Tuning a nanobody against a bacterial BrnT toxin

The starting design is a 124-residue nanobody that rests all three of its binding loops (CDRs) on a bacterial BrnT family toxin.

Target: MKFEWDEEKNKTNQIKYGISFDVAREIFDDPFTLSFLDERFNYLEERWISIGQSKNDKIIVVAHLFYNEKGEEIIRIISARKATQKERKAYEKI

Starting nanobody: EVQLVESGGGLVQPGGSLRLSCAASGFNLGFYDMSWVRQAPGKGLEWVAVIFDGTDPTDYVDSVKGRFTISRDNAKKSLYLQMNSLRAEDTAVYYCARLDEFSITLSESAIDVRGQGTLVTVSS

A model of the two together, with the target as the first chain:
Amino acid sequence: MKFEWDEEKNKTNQIKYGISFDVAREIFDDPFTLSFLDERFNYLEERWISIGQSKNDKIIVVAHLFYNEKGEEIIRIISARKATQKERKAYEKI
Amino acid sequence: EVQLVESGGGLVQPGGSLRLSCAASGFNLGFYDMSWVRQAPGKGLEWVAVIFDGTDPTDYVDSVKGRFTISRDNAKKSLYLQMNSLRAEDTAVYYCARLDEFSITLSESAIDVRGQGTLVTVSS
């Protein structure tokens, strides 16, 4: 599994939400990460909202694409923020 | 401060054309999914068109496909809606909207920021 993102978006995400995409990617090492398909539009590449735990025990919400390229799974990170208290509680009940 | 300001609305005859513009400030337009939504008199909001920050093609509600085109110019910080072959049913206040990056539902809460709107009236 590979990770990619736009570096300018990574910089603005750190200003806006205080989360780097390097930290955001850590949730994909969490076996309890919850993922929800975004079906608002007829996307060609799947869009997901994933909720998981970073190495520093932060619960992080990540908006991302998921697709296969040449037999390799790719996660493209779009945005990330800290979970709200409601989202944290929902994650912790699993 | 994040702002969206719509312009280009007006009165037009059926079959006519209008081009709506949306001036964006306070954020990088190219890093967000952007949409045009409309509200007809006495009705709720309807999603009209969306343009994505990734590689996905633009998308439209069925009633406007082939007639409307969403576009953006990131250097001019502007979003556009070209409306052709206008019909009376297209009469509405049109809003430029920045979509919430983390919503998975198509509701009013999925709009992060929107402008004040511009009125489009299609009448004989």

All structures and outcomes here are computed, not measured, with each mutation's effect inferred from a predicted interface. Numbering is sequential along each chain, without an antibody scheme.

The nanobody's CDR1 lies against a target helix at Glu8 and Lys9, while CDR2 follows a target loop from Phe41 to Glu45. CDR3 touches that loop at Arg40 and Phe41 and reaches across the target's strands, around Ile49 and Ser79. This is the first working design, and mutations carry forward only when they improve on it.

1. F102M+L106G is predicted to weaken binding. In the working design, the binder's Phe102 nestles among target residues Tyr17, Ile49, Val61, Ala63, Ser79, Ala80 and Arg81, and its Leu106 leans on target Arg40 and Phe41. Giving up both a ring and a leucine side chain probably costs packing, but the mutant cannot be placed reliably enough to tell.

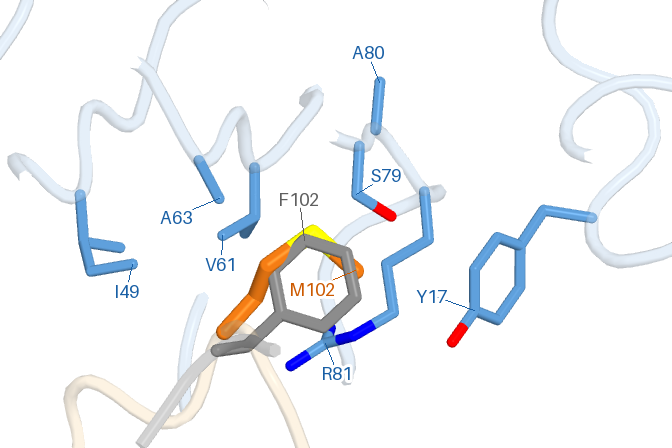
F102M beside target residues including Tyr17, Val61 and Arg81, with the old side chain gray, the new one orange and the target blue. Only one of the repeated predictions is pictured each time, with dashes for its possible hydrogen bonds; the text follows the consensus of the predictions, so the two can differ.

2. P57A+S103K is predicted to be neutral. The binder's Pro57 rests against target Leu44, whereas alanine finds no lasting partner. Binder position 103 hydrogen-bonds to target Arg40 through its backbone, which may be why lysine can stand in for serine.

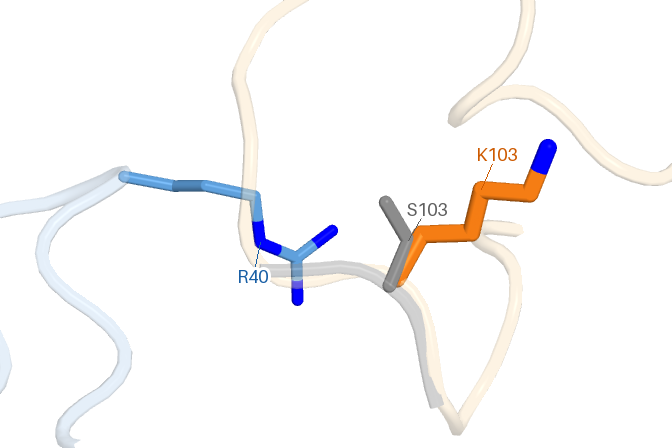
S103K next to the target's Arg40.

3. With D59L+I104H, predicted affinity holds roughly level. The binder's Leu59 exchanges a hydrogen bond to the backbone of target Asn42 for packing against Phe41 and Tyr43. Its His104 keeps isoleucine's contacts with target Asp38 and Ile49 and adds Phe36. The extra packing brings no evident benefit, so the starting design stays.

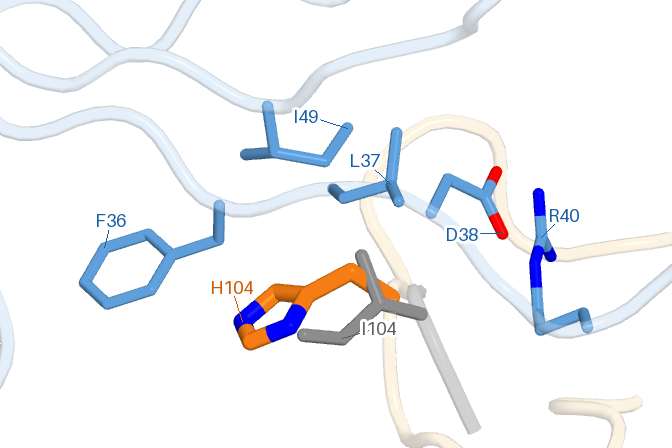
I104H among target residues including Phe36, Asp38 and Ile49.

4. The modelled interaction gets weaker with F52Y+D59Y. Beforehand, the binder's Phe52 meets the rings of target Phe41 and Tyr43, and its Asp59 bonds to the target backbone between them. Two tyrosines might crowd this loop, though the new arrangement is too uncertain to show it.

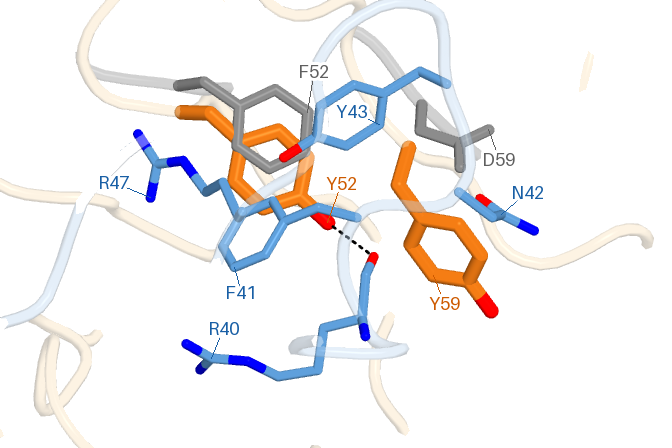
F52Y+D59Y along the target's Arg40 to Tyr43, with Arg47.

5. P57K+L106V makes little difference to predicted binding. The binder's Lys57 preserves the contact with target Leu44 and adds a salt bridge to Glu45. Its shorter Val106 still reaches target Arg40 but loses Phe41. The gain and loss may cancel, or both may be minor.

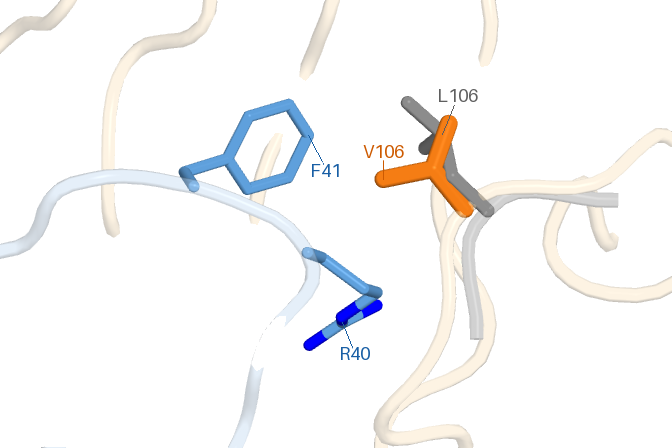
L106V beside the target's Arg40 and Phe41.

6. F31I+I104L is predicted to strengthen binding and becomes the working design. The binder's Ile31 still lies against target Glu8 and Lys9, although Lys9 loses a hydrogen bond to that residue's backbone and a salt bridge to binder Asp53. In CDR3, Leu104 adds target Phe36 to Asp38 and Ile49, and Glu101 picks up target Ile78. A better fit against the strands is a plausible cause, but neither mutation can take the credit alone.

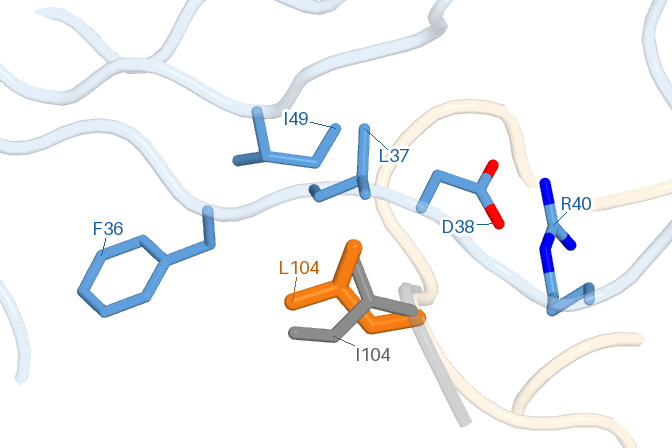
I104L with target residues including Phe36, Asp38 and Ile49.

7. Predicted affinity falls sharply with F102Q+L104F. The binder's Gln102 forms hydrogen bonds to target Val61, Ser79 and Arg81, but lacks the ring's packing against Val61 and Ala63. Its Phe104 trades target Phe36 and Asp38 for Arg40, and the nanobody shifts. Polar bonds seem a poor replacement for filling a partly hydrophobic pocket, though either mutation could be responsible.

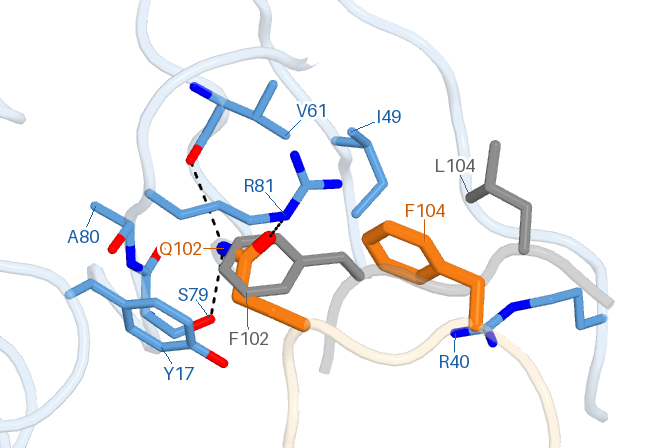
F102Q+L104F amid target residues including Tyr17, Arg40, Ile49, Val61 and Ser79.

8. Y32W+L104N is predicted to be deleterious. Tryptophan at binder position 32 keeps tyrosine's contact with target Lys9 and extends to Lys16. The binder's Asn104, however, retains only target Asp38, letting go of Phe36 and Ile49. A small polar amide probably serves those hydrophobic neighbours less well than leucine.

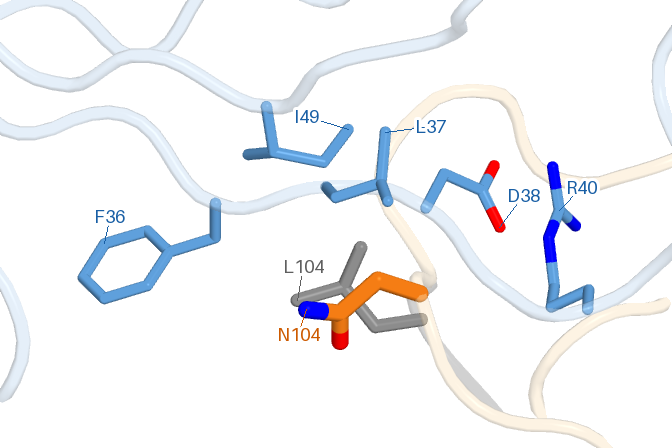
L104N near the target's Phe36, Asp38 and Ile49.

9. D33Q+D56R makes the modelled interaction much weaker. Both binder aspartates form salt bridges with target Arg47, and only a hydrogen bond from Gln33 replaces them. The binder's Arg56 instead pairs with target Glu4 and Glu45 and contacts Leu65 and Tyr67. These new partners apparently cannot make up for removing two negative charges beside Arg47.

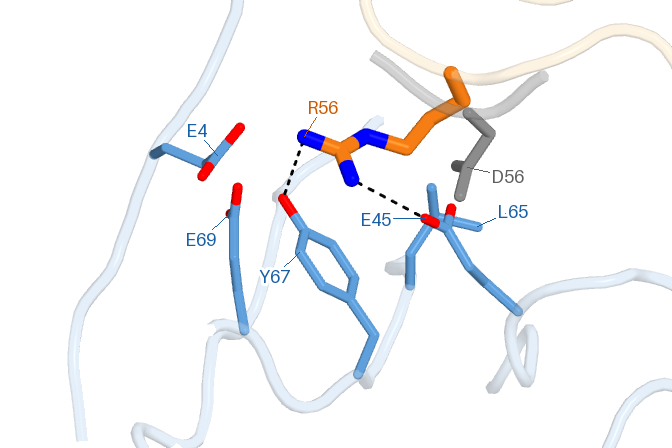
D56R with target Glu4, Glu45, Leu65 and Tyr67, the old binder overlaid on the new pose.

10. N28R+T55R leaves predicted affinity about where it was. The binder's Arg28 replaces a hydrogen bond to target Glu8 with salt bridges to Asp6 and Glu8, and its Arg55 turns a hydrogen bond to target Glu45 into another. Charge pairs often gain little when water competes for them, which may apply here. Neither mutation is kept.

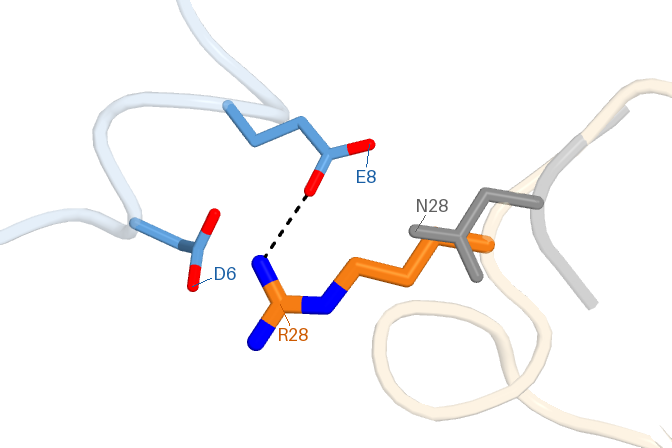
N28R beside the target's Asp6 and Glu8.

11. P57L+L104Y is predicted to weaken binding. Both residues keep their target partners, Leu44 for position 57 and Phe36, Asp38 and Ile49 for position 104, so the direct contacts do not explain it. Nearby, binder Thr55 loses its hydrogen bond to target Glu45, and binder Asp56 parts from Tyr43 and Leu44, suggesting a disturbed CDR2.

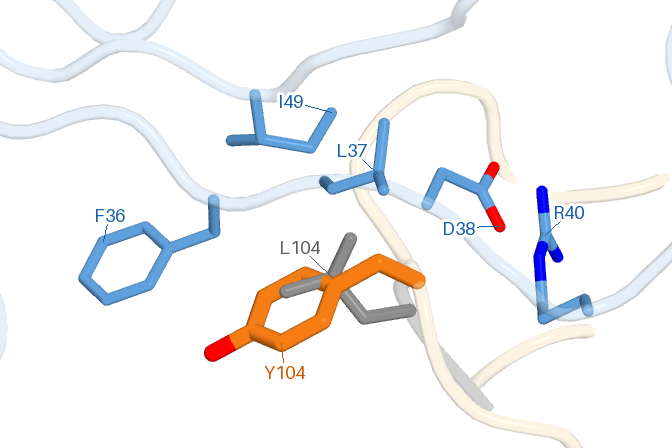
L104Y among target residues including Phe36, Asp38 and Ile49.

12. With G54F+L106Q, predicted affinity rises, and both mutations enter the working design. The binder's Gly54 has no consistent partner, but phenylalanine reaches target Leu65, Tyr67 and Arg76, all suitable surfaces for a ring. Its Gln106 preserves packing against target Arg40 and Phe41 and adds a hydrogen bond to the Arg40 backbone. Either gain could be responsible. The Thr55 and Asp56 contacts lost in design 11 disappear here too, so they seem dispensable.

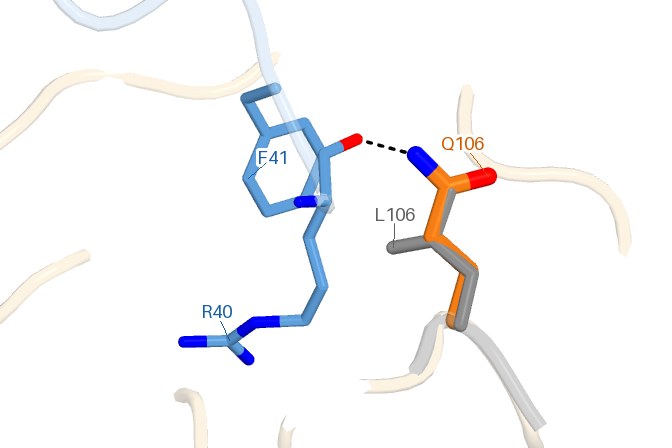
L106Q next to the target's Arg40 and Phe41.

13. E101G+S103Q is predicted to be strongly deleterious. The binder's Glu101 supplies a salt bridge to target Lys9, a hydrogen bond to Ser79 and packing against Ile78 and Ser79, while glycine only grazes the surface. Its Gln103 loses the backbone hydrogen bond to target Arg40, and the nanobody moves. Two anchors flanking binder Phe102 appear to have gone at once.

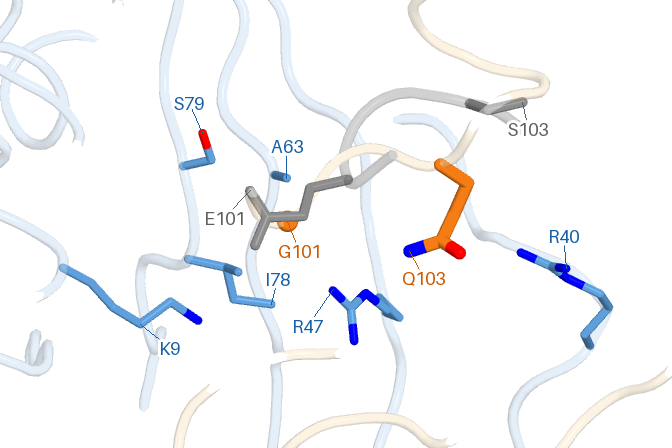
E101G+S103Q with target residues including Lys9, Arg40, Ile78 and Ser79.

14. The modelled interaction weakens with S103G+L104F. The binder's Leu104 now touches target Asp38 and Ile49, and phenylalanine adds Leu37. But binder residues 103 and 106 both lose their hydrogen bonds with target Arg40, and Glu101 loses its bond to target Ser79. A flexible glycine beside a bulky ring may reshape CDR3.

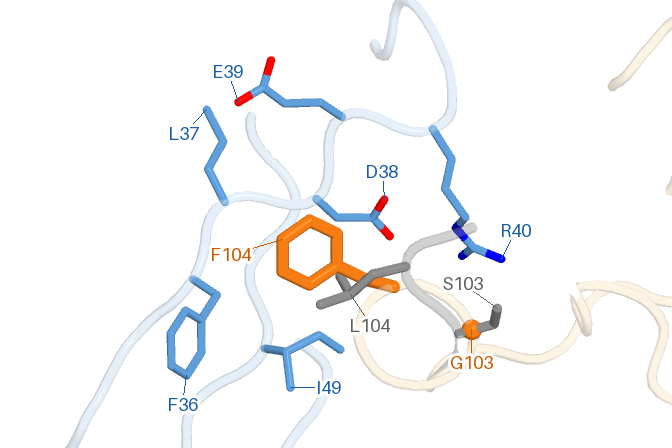
S103G+L104F along the target's Phe36 to Arg40, with Ile49.

15. F52A+F54Y is predicted to be beneficial and is carried forward. The binder's Tyr54 keeps target Leu65, Tyr67 and Arg76, adding contact with Glu45 and a hydrogen bond to Tyr67. Its Ala52 gives up target Phe41 but still meets Tyr43. The new hydroxyl may suit this partly polar patch, or alanine may give CDR2 room to settle.

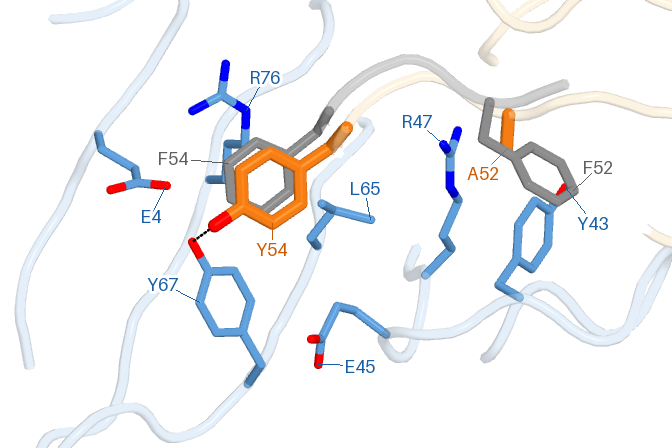
F52A+F54Y amid target residues including Tyr43, Glu45, Leu65, Tyr67 and Arg76.

16. E101Q+Q106V is predicted to be neutral. The binder's Gln101 holds target Lys9 by a hydrogen bond in place of a salt bridge, keeping Ile78 but losing Ser79. Its Val106 covers target Arg40 and Phe41 without glutamine's hydrogen bond. Neither that bond nor the charge at 101 appears essential.

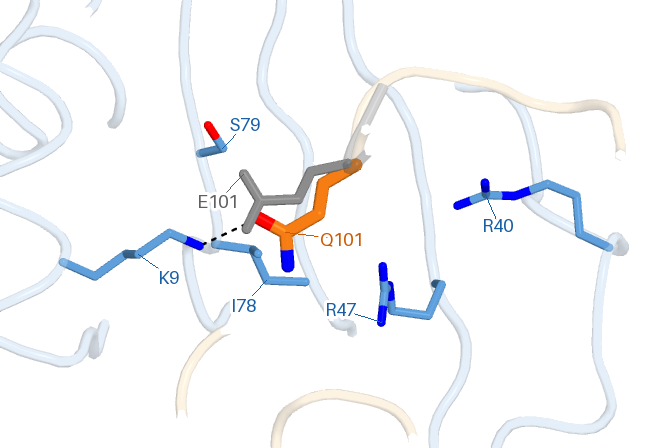
E101Q near the target's Lys9, Ile78 and Ser79.

17. E101D+D112E leaves the modelled interaction essentially unchanged. The binder's shorter Asp101 keeps the salt bridge to target Lys9 and the packing against Ile78 and Ser79, though not the Ser79 hydrogen bond. Its longer Glu112 pairs with target Lys16 just as aspartate does. Flexible lysines can probably accommodate either length, and the working design stays.

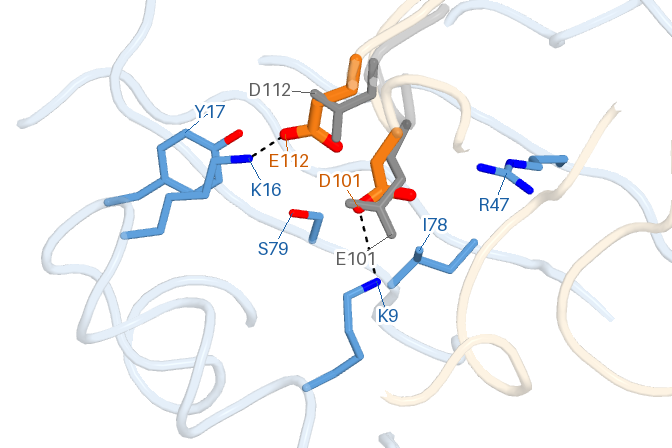
E101D+D112E with target residues including Lys9, Lys16, Ile78 and Ser79.

18. Predicted affinity drops steeply with T58N+S103E. Binder position 58 loses only a glancing contact with target Asn42, and Glu103 retains the backbone hydrogen bond to target Arg40, so the local contacts explain little. The effect may be indirect, since binder Ala52 separates from target Tyr43 and binder Tyr54 from target Tyr67.

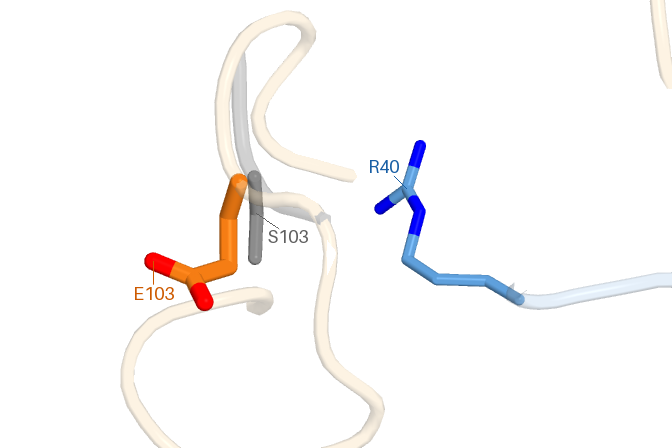
S103E beside the target's Arg40.

19. S103G+L104F, now on the working design carrying Ala52 and Tyr54, is again predicted to weaken binding. This time the binder's Phe104 touches only target Ile49, losing Asp38. The same hydrogen bonds to target Arg40 and Ser79 vanish as in design 14, supporting the idea that this pair unsettles CDR3.

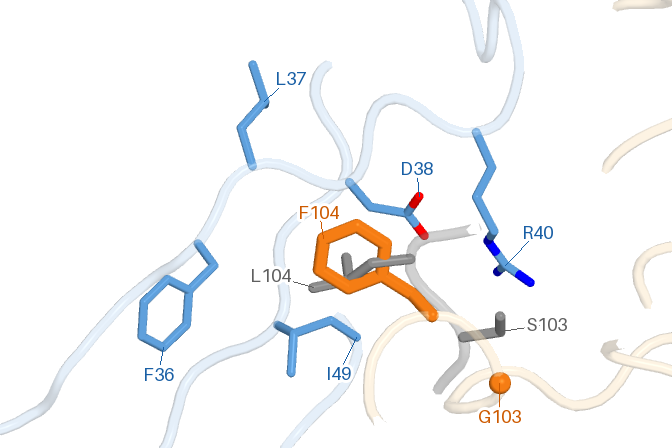
S103G+L104F with target residues including Asp38, Arg40 and Ile49.

The best overall is design 15, which carries F31I+F52A+G54Y+I104L+L106Q. Its interface is modelled with confidence, and its predicted binding is far stronger than the starting nanobody's.

Final nanobody: EVQLVESGGGLVQPGGSLRLSCAASGFNLGIYDMSWVRQAPGKGLEWVAVIADYTDPTDYVDSVKGRFTISRDNAKKSLYLQMNSLRAEDTAVYYCARLDEFSLTQSESAIDVRGQGTLVTVSS

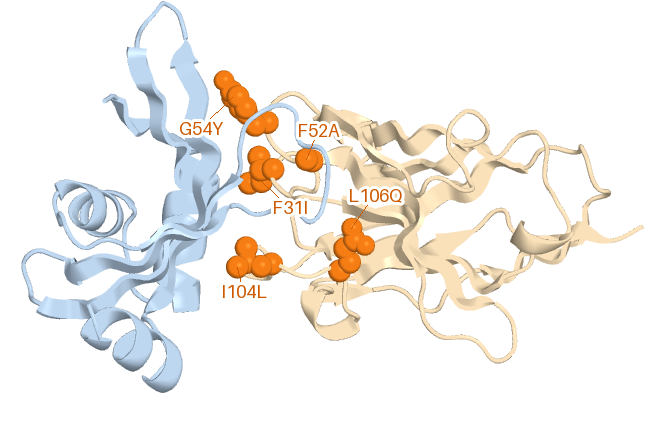
The whole final complex, with the target pale blue, the nanobody pale orange and the side chains that differ from the start as orange spheres.

What does this target want from a binder? Every design changes two residues, so single-position preferences remain inferences. In CDR3, the predictions favor phenylalanine at 102 for the target pocket around Tyr17, Val61 and Ala63, and leucine at 104 against target Asp38 and Ile49. Position 101 suits an acid or amide that reaches target Lys9. Position 103 does well with serine, its backbone bonded to target Arg40, while glutamine, leucine or valine at 106 can cover Arg40 and Phe41.

In the other loops, the predictions favor an aromatic residue at 54 against target Leu65, Tyr67 and Arg76, best as tyrosine alongside alanine at 52. They also favor keeping isoleucine at 31 on the target helix and an acid, Asp33 in the final design, beside target Arg47.

The changes to avoid are those found in designs with weaker predicted binding: glycine at 101, 103 or 106, loss of the ring at 102, glutamine or glutamate at 103, and phenylalanine, tyrosine or asparagine at 104. The same goes for paired tyrosines at 52 and 59, or removing both acids at 33 and 56. Extra salt bridges bring no predicted gain in these designs, which do best when new packing is added and CDR3 keeps its hold.